Student: What chemical problem does this site pose? The target is a baseplate protein J-like domain-containing protein from Mesorhizobium, possibly just one domain of it, and the binder is a nanobody.

Target sequence: MKTHFMLEVRGFNAGETDIRDRLARDPILAADPQLAYVYEAVYEAVYDNPDGLKYCAVLCIGHADRVPAGSEDNRRAEEEKAAQERADNARSWILEMVNDLAYSAGYSPQQDWPNVERAVAYQVGVGAASLATPPGTLSAGLKNRRVEIVIAGVNVDVIDTYDDQKFVLGV

Starting nanobody: QVQLVESGGGLVQAGGSLRLSCAASGFTVRDYTMAWYRQAPGKEREWVAAIFSRRGSTKYADSVKGRFTISRDNAKNTVYLQMNSLKPEDTAVYYCYVVVGGKYWGQGTQVTVSA

The predicted pose of the binder on its target:
């Protein structure tokens, strides 16, 4: 059974690209159980997979707000860098959270990232190419500076439970 | 704002029982996998038990199976470790552990089992 859901974390400040920093300043967001669905799904596919029939794939998409000043080339470079860093940091954060969750379950503390035959994670930054709202205000910037996480799976209970849903957190 | 506070440790004779509590704040215990670890002097921290989110299933280290029970009380936002048939080798500081947007440890509670 092939299913998917989406999670979007908004509210990054200008120049803020690490989801860990974003969560550290927002304890309510950090404790939202919807935030955990992604790394719980990866954990299920890798560690709660006795017949080997579960698989998941994660795509982290980083976004920037429009940079309002500077040359066009410099603005695009800044937007692309921020978006890519948000995507990179989101992917690495998921990997770390999956390892921390596996540690909760008594798995060896020295295990590397989960077996890639059961779970893969990719990232891409898209600069300011796909704004959530027209730019030009502080409020718009907080909505546009975000990471989208798409998770798709086969026989993964967490993914099947929330199939075709999008959770928007942070703003 | 995530906080874990362990209590219930103490001195007990071998064969006795204790119940440890981990009172949680800043998140709802039902929504997250929670675990107990322990650390004896001069030893590495050792996993003891877990209670999983969603399923509510439990898992135990071989050394404690049949003697220890992990449970939770969602109304009190608290996780418990019931420890029966205690042995001197169970002597350790016991820690509560959770992953909620990051990893968090309690400060620990001392359990001492005398012969």
């Amino acid at each position: 059974m092939k299913t998917h859901f989406m999670l979007e974390v908004r509210g990054f400040n200008a120049g803020e690209t690490d989801i860990r920093d974003r969560l550290a300043r927002d304890p309510i967001l950090a404790a939202d159980p919807q935030l955990a669905y992604v790394y719980e799904a990866v954990y299920e596919a890798v560690y709660d997979n006795p017949d080997g029939l579960k698989y998941c794939a994660v795509l982290c998409i980083g976004h920037a707000d429009r940079v309002p000043a500077g040359s066009e080339d410099n603005r695009r470079a800044e937007e692309e860098k921020a978006a890519q860093e948000r995507a990179d940091n989101a992917r690495s954060w998921i990997l770390e959270m999956v390892n921390d969750l596996a540690y909760s379950a008594g798995y060896s503390p020295q295990q590397d990232w989960p077996n890639v035959e059961r779970a893969v994670a990719y990232q891409v930054g898209v600069g300011a190419a796909s704004l959530a709202t027209p730019p030009g205000t502080l409020s718009a910037g907080l909505k546009n500076r975000r990471v989208e996480i798409v998770i798709a799976g086969v026989n993964v209970d967490v993914i099947d439970t929330y199939d075709d849903q999008k959770f928007v957190l942070g703003v | 704002q995530v906080q874990l506070v362990e209590s219930g440790g103490g001195l007990v004779q071998a064969g006795g029982s204790l119940r440890l509590s981990c009172a949680a704040s800043g998140f709802t215990v039902r929504d997250y996998t929670m675990a107990w670890y322990r650390q004896a002097p001069g030893k590495e921290r050792e996993w003891v038990a877990a209670i999983f989110s969603r399923r509510g299933s439990t898992k135990y280290a071989d050394s404690v199976k049949g003697r220890f029970t992990i449970s939770r009380d969602n109304a009190k936002n608290t996780v418990y470790l019931q420890m029966n048939s205690l042995k001197p080798e169970d002597t350790a500081v016991y820690y509560c552990y959770v992953v909620v947007g990051g990893k968090y440890w309690g400060q620990g509670t001392q359990v001492t089992v005398s012969a």

Tutor: The site is mostly helical and mixes nonpolar and aromatic side chains with acidic ones. A binder has to cover the greasy parts while leaving charges and exposed backbone with either a partner or access to water. None of these binders has been made or tested, so all structures and binding effects are predictions. Numbering is sequential along each chain, without an antibody scheme, and each step starts from the best design so far, the template.

Student: Does the G101M variant gain or lose affinity compared with the starting design?

Tutor: It is predicted to lose a great deal. G101, in the binder's CDR3 loop, just grazes target L23, A30, Y39, W93 and M97. Methionine seems a match for such nonpolar company, but the variant has no reliable bound structure. Its long side chain may simply need more room than there is.

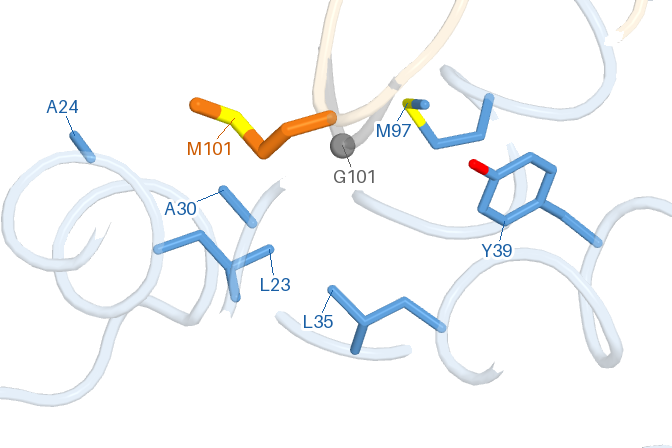
G101M, with the old residue in gray, the new one in orange, and target L23, A24, A30, L35, Y39 and M97 in blue. Only one of the repeated predictions is pictured each time, with dashes for its possible hydrogen bonds; the text counts only contacts that most of the models share.

Student: What's F52Y likely to do to binding?

Tutor: The prediction is that it sharply diminishes it. F52 in CDR2 rests against target Y43 and A105, whereas the tyrosine variant cannot be placed with confidence. The replacement adds only a hydroxyl, which suggests that this spot lacks space or a partner for it.

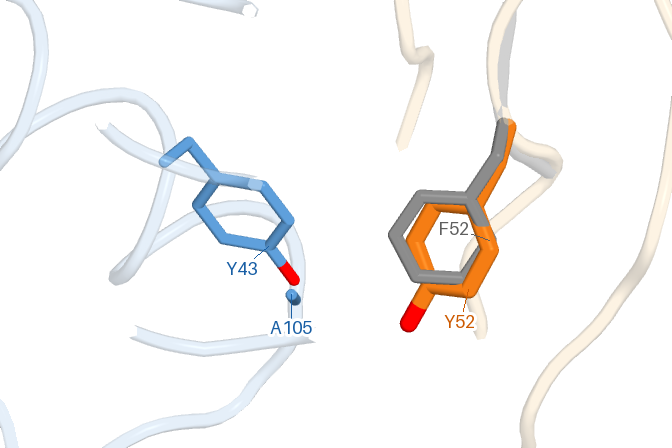
F52Y, overlaid on the earlier design's pose, with target Y43 and A105.

Student: Does V99F do anything to binding at all?

Tutor: Yes, it weakens predicted binding. V99 in CDR3 lies against target M97 and D100. Phenylalanine keeps both and reaches target Y39, while binder K59 picks up target Y107. However, binder Y97 loses its hydrogen bond to the target D100 backbone. The ring may win its extra contact by pushing a neighbor out of place.

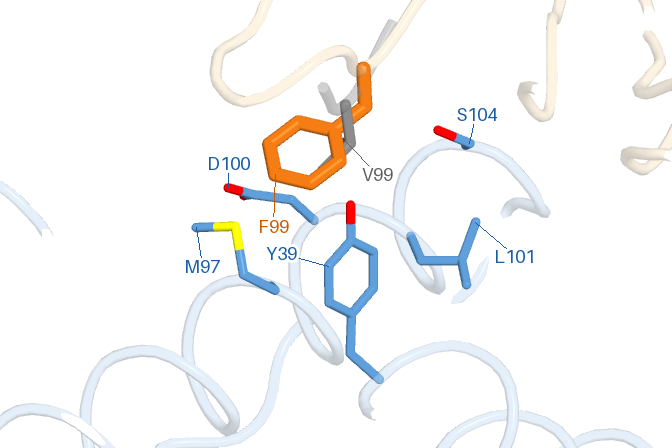
V99F with target Y39, M97, D100, L101 and S104.

Student: Should D31N be considered a downgrade?

Tutor: No, it is computed to be essentially a lateral move, and the template keeps D31. Aspartate and asparagine at this CDR1 position both sit against target P33. They are similar in shape and both polar, so the negative charge itself appears dispensable.

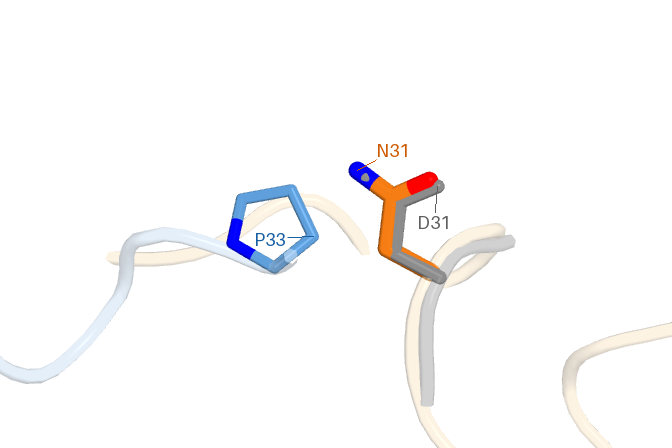
D31N with target P33.

Student: Does G101S reduce the binder's affinity?

Tutor: No, it greatly raises predicted affinity, and this variant becomes the template. Where glycine only brushes the surface, serine settles against target A30 and hydrogen-bonds to its backbone. Elsewhere, binder R55 loses its salt bridge to target D48, and binder V99 loses contact with target M97. A small side chain plausibly fits well enough to outweigh those losses, and may also steady the loop.

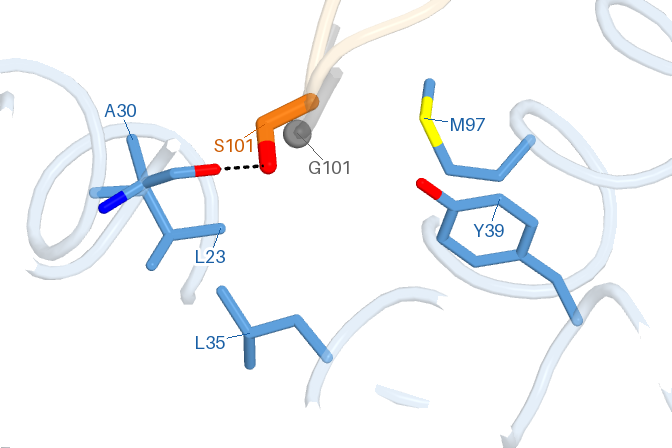
G101S with target L23, A30, L35, Y39 and M97.

Student: Does R54F leave the target bound more firmly than the template does?

Tutor: No, far less firmly, by the prediction. R54 in CDR2, which touches target V158 in the starting design, now lies against target Y37 and forms a salt bridge with target E40. Phenylalanine trades these for target D157, V158 and T161. Binder Y32 gains contact with target A36, but binder Y97 loses its bond to the target D100 backbone. The new contacts seem a poor exchange for the polar ones.

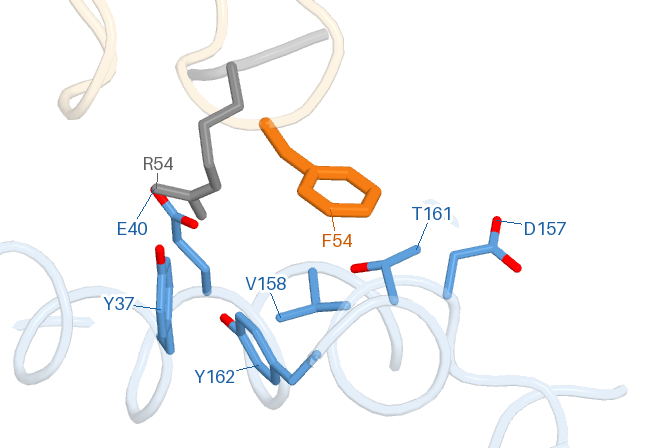
R54F with target Y37, E40, D157, V158, T161 and Y162.

Student: Does R54A gain or lose affinity?

Tutor: It suffers a large predicted loss. Alanine gives up target Y37 and E40 and finds no lasting contact of its own. Binder R55 regains its salt bridge to target D48, and the binder V100 backbone bonds to target Y39, yet these do not compensate. Since both a large and a small nonpolar replacement fare badly, arginine's reach and charge probably matter. R54 stays.

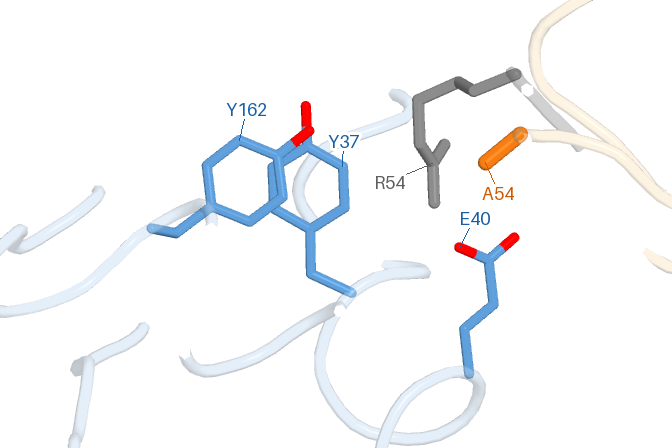
R54A with target Y37, E40 and Y162.

Student: What's S101A likely to do?

Tutor: It is expected to enhance binding, and A101 enters the template. Alanine keeps the contact with target A30 while giving up serine's hydrogen bond, so that bond is evidently not needed for the gain over glycine. A hydroxyl must shed water to be buried, and a methyl group may suit these nonpolar surroundings better, without methionine's bulk.

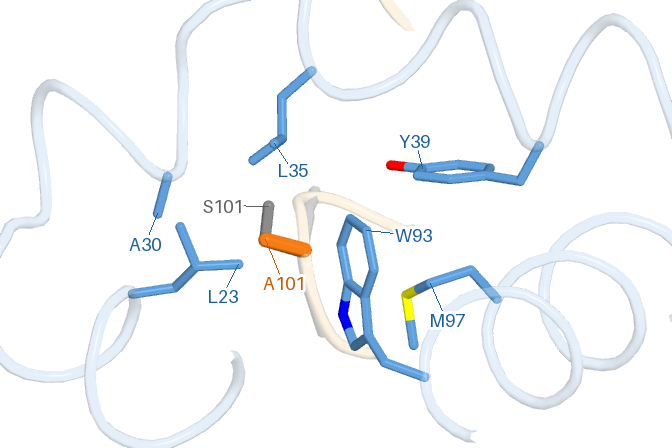
S101A with target L23, A30, L35, Y39, W93 and M97.

Student: Does V29L affect binding at all?

Tutor: Not really, it is predicted to be neutral, so V29 stays. Neither side chain at this CDR1 position holds a consistent contact with the target, which fits a conservative replacement making little difference.

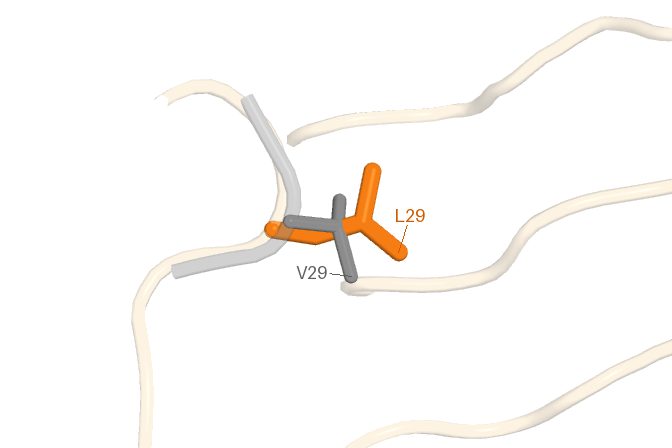
V29L, with no target residue close enough to be drawn.

Student: Is V99K a downgrade from the template?

Tutor: Yes, a severe one in the predictions. Binder V99 rests against target D100, and lysine might look like a partner for that acid, but no dependable complex emerges. Target Y39, M97 and L101 are also close, so the replacement may force a long, charged side chain into a largely nonpolar space.

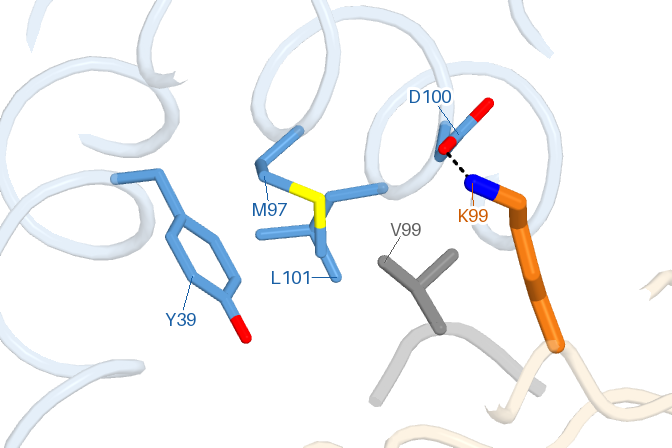
V99K with target Y39, M97, D100 and L101.

Student: Does K103F reduce affinity?

Tutor: Yes, computed affinity falls steeply. Binder K103 in CDR3 lies along target D100, while the phenylalanine variant's placement is uncertain. Lysine shows no salt bridge here, but its flexible chain and positive charge plausibly suit an acidic neighbor better than a rigid ring does.

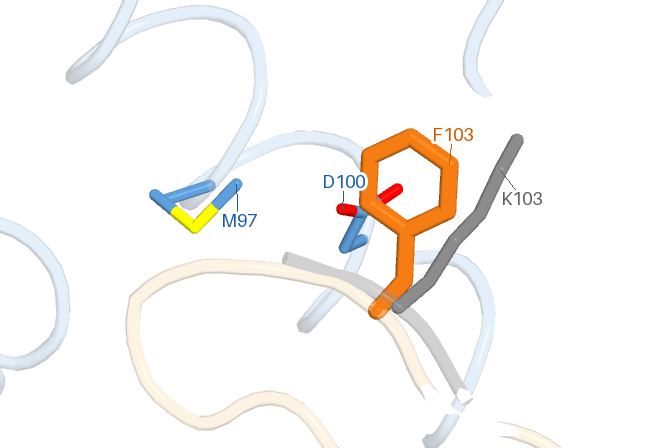
K103F with target M97 and D100.

Student: I'm curious whether D31I holds the target more firmly.

Tutor: No, it is modelled as holding much less firmly. Isoleucine touches target P33 just as aspartate does, and binder Y32 adds a contact with target A36. These contacts do not explain the drop.

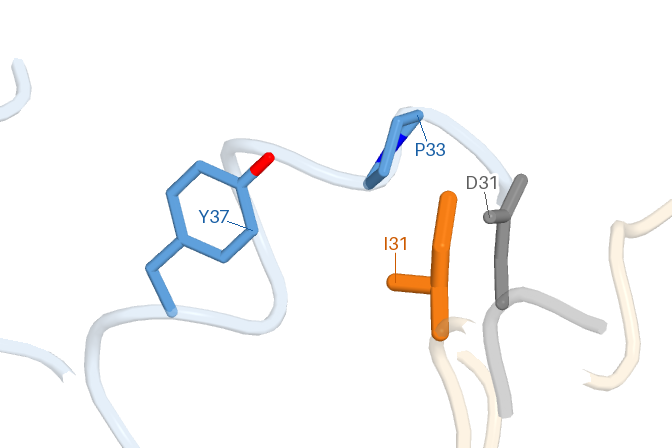
D31I with target P33 and Y37.

Student: And does D31L gain or lose affinity?

Tutor: It is predicted to lose heavily. Leucine preserves the contact with target P33, binder Y32 joins it there, and binder R54 reaches target V158. Again the contacts offer no clear cause. With asparagine tolerated and both hydrocarbon side chains disfavored, the position seems to prefer a small polar residue, perhaps because it remains partly in water.

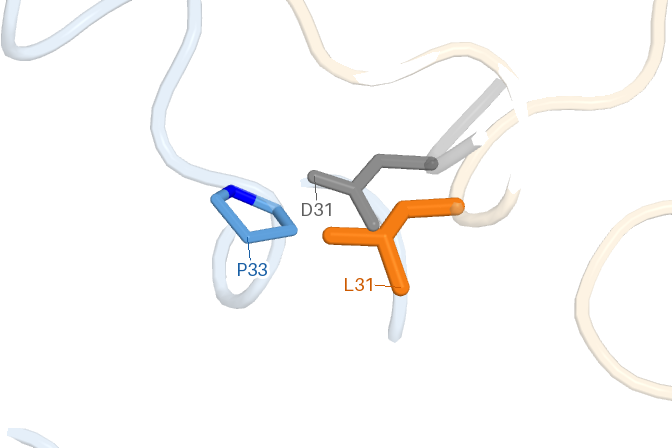
D31L with target P33.

Student: What's K103G likely to do to binding?

Tutor: It is expected to diminish it greatly. Glycine keeps only a trace of lysine's contact with target D100, and binder Y97 loses its hydrogen bond to that residue's backbone. Taken with K103F, this step suggests that lysine supports the local arrangement in a way that neither a ring nor a bare backbone can.

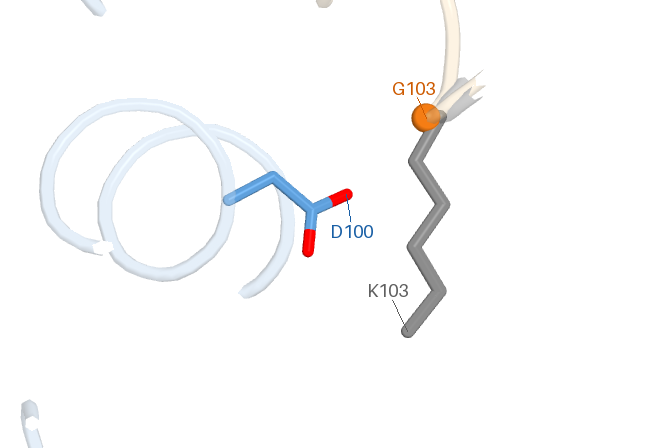
K103G with target D100.

Student: Does G102R do anything to binding?

Tutor: Yes, it strengthens predicted binding and joins the template. Arginine at this CDR3 position only skims target M97, as glycine does. The difference appears next door, where the binder A101 backbone gains a hydrogen bond to target W93. The benefit may therefore be indirect, through the shape of the loop.

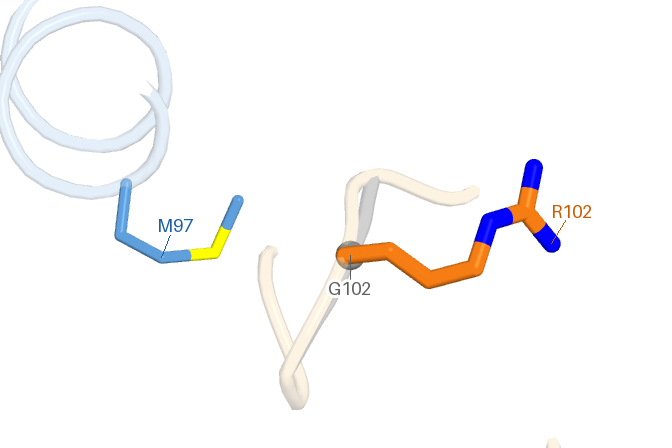
G102R with target M97.

Student: Should V99R count as a downgrade?

Tutor: Yes, a large predicted downgrade. In this template V99 nestles against target Y39 and D100, whereas arginine yields no trustworthy bound arrangement. Phenylalanine, lysine and arginine are all larger than valine and all do worse, the charged pair especially. That points to limited room, with an added cost for burying charge.

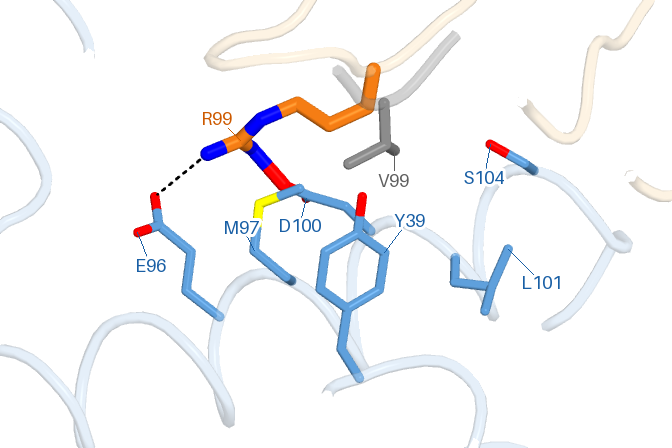
V99R with target Y39, E96, M97, D100, L101 and S104.

Student: Which design is best overall?

Tutor: The one carrying G101A/G102R relative to the start, with alanine reached by way of serine. It is predicted to bind far better than the starting nanobody, and its modelled interface is a confident one.

Final sequence: QVQLVESGGGLVQAGGSLRLSCAASGFTVRDYTMAWYRQAPGKEREWVAAIFSRRGSTKYADSVKGRFTISRDNAKNTVYLQMNSLKPEDTAVYYCYVVVARKYWGQGTQVTVSA

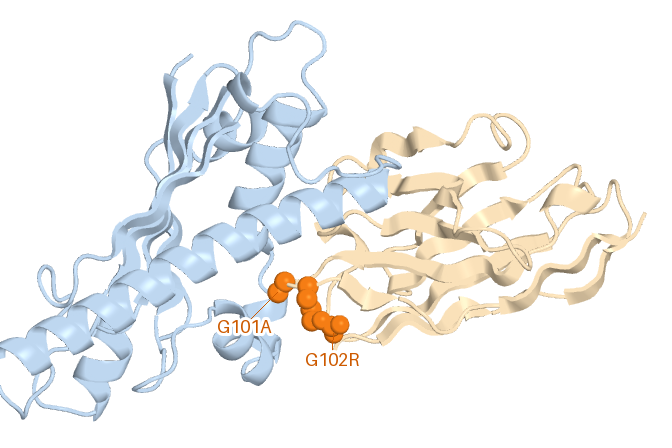
The whole final complex, with the target in pale blue, the binder in pale orange and the G101A/G102R side chains as orange spheres.

Student: So what does this target want from a binder?

Tutor: The predictions favor a largely aromatic binder face that covers the target from D100 to G106 and bonds to its backbone. Binder Y97, Y37, W47 and K59 hydrogen-bond to the backbone of target D100, Y103, S104 and A105, respectively. Binder Y32 also bonds to the target A31 backbone, and binder S53 to target E40. No step varies these positions, so their importance is inferred from the structure alone.

Among the binder positions that do vary, the predictions favor a small side chain at 101, preferably alanine, against target A30, and arginine over glycine at 102. They favor keeping compact V99 and flexible, positive K103 beside target D100, F52 against target Y43 and A105, R54 paired with target E40, and aspartate or asparagine at 31.

They disfavor a long side chain at 101, bulk or positive charge at 99, a hydroxyl on the ring at 52, greasy residues at 31, and giving up the basic side chains at 54 and 103.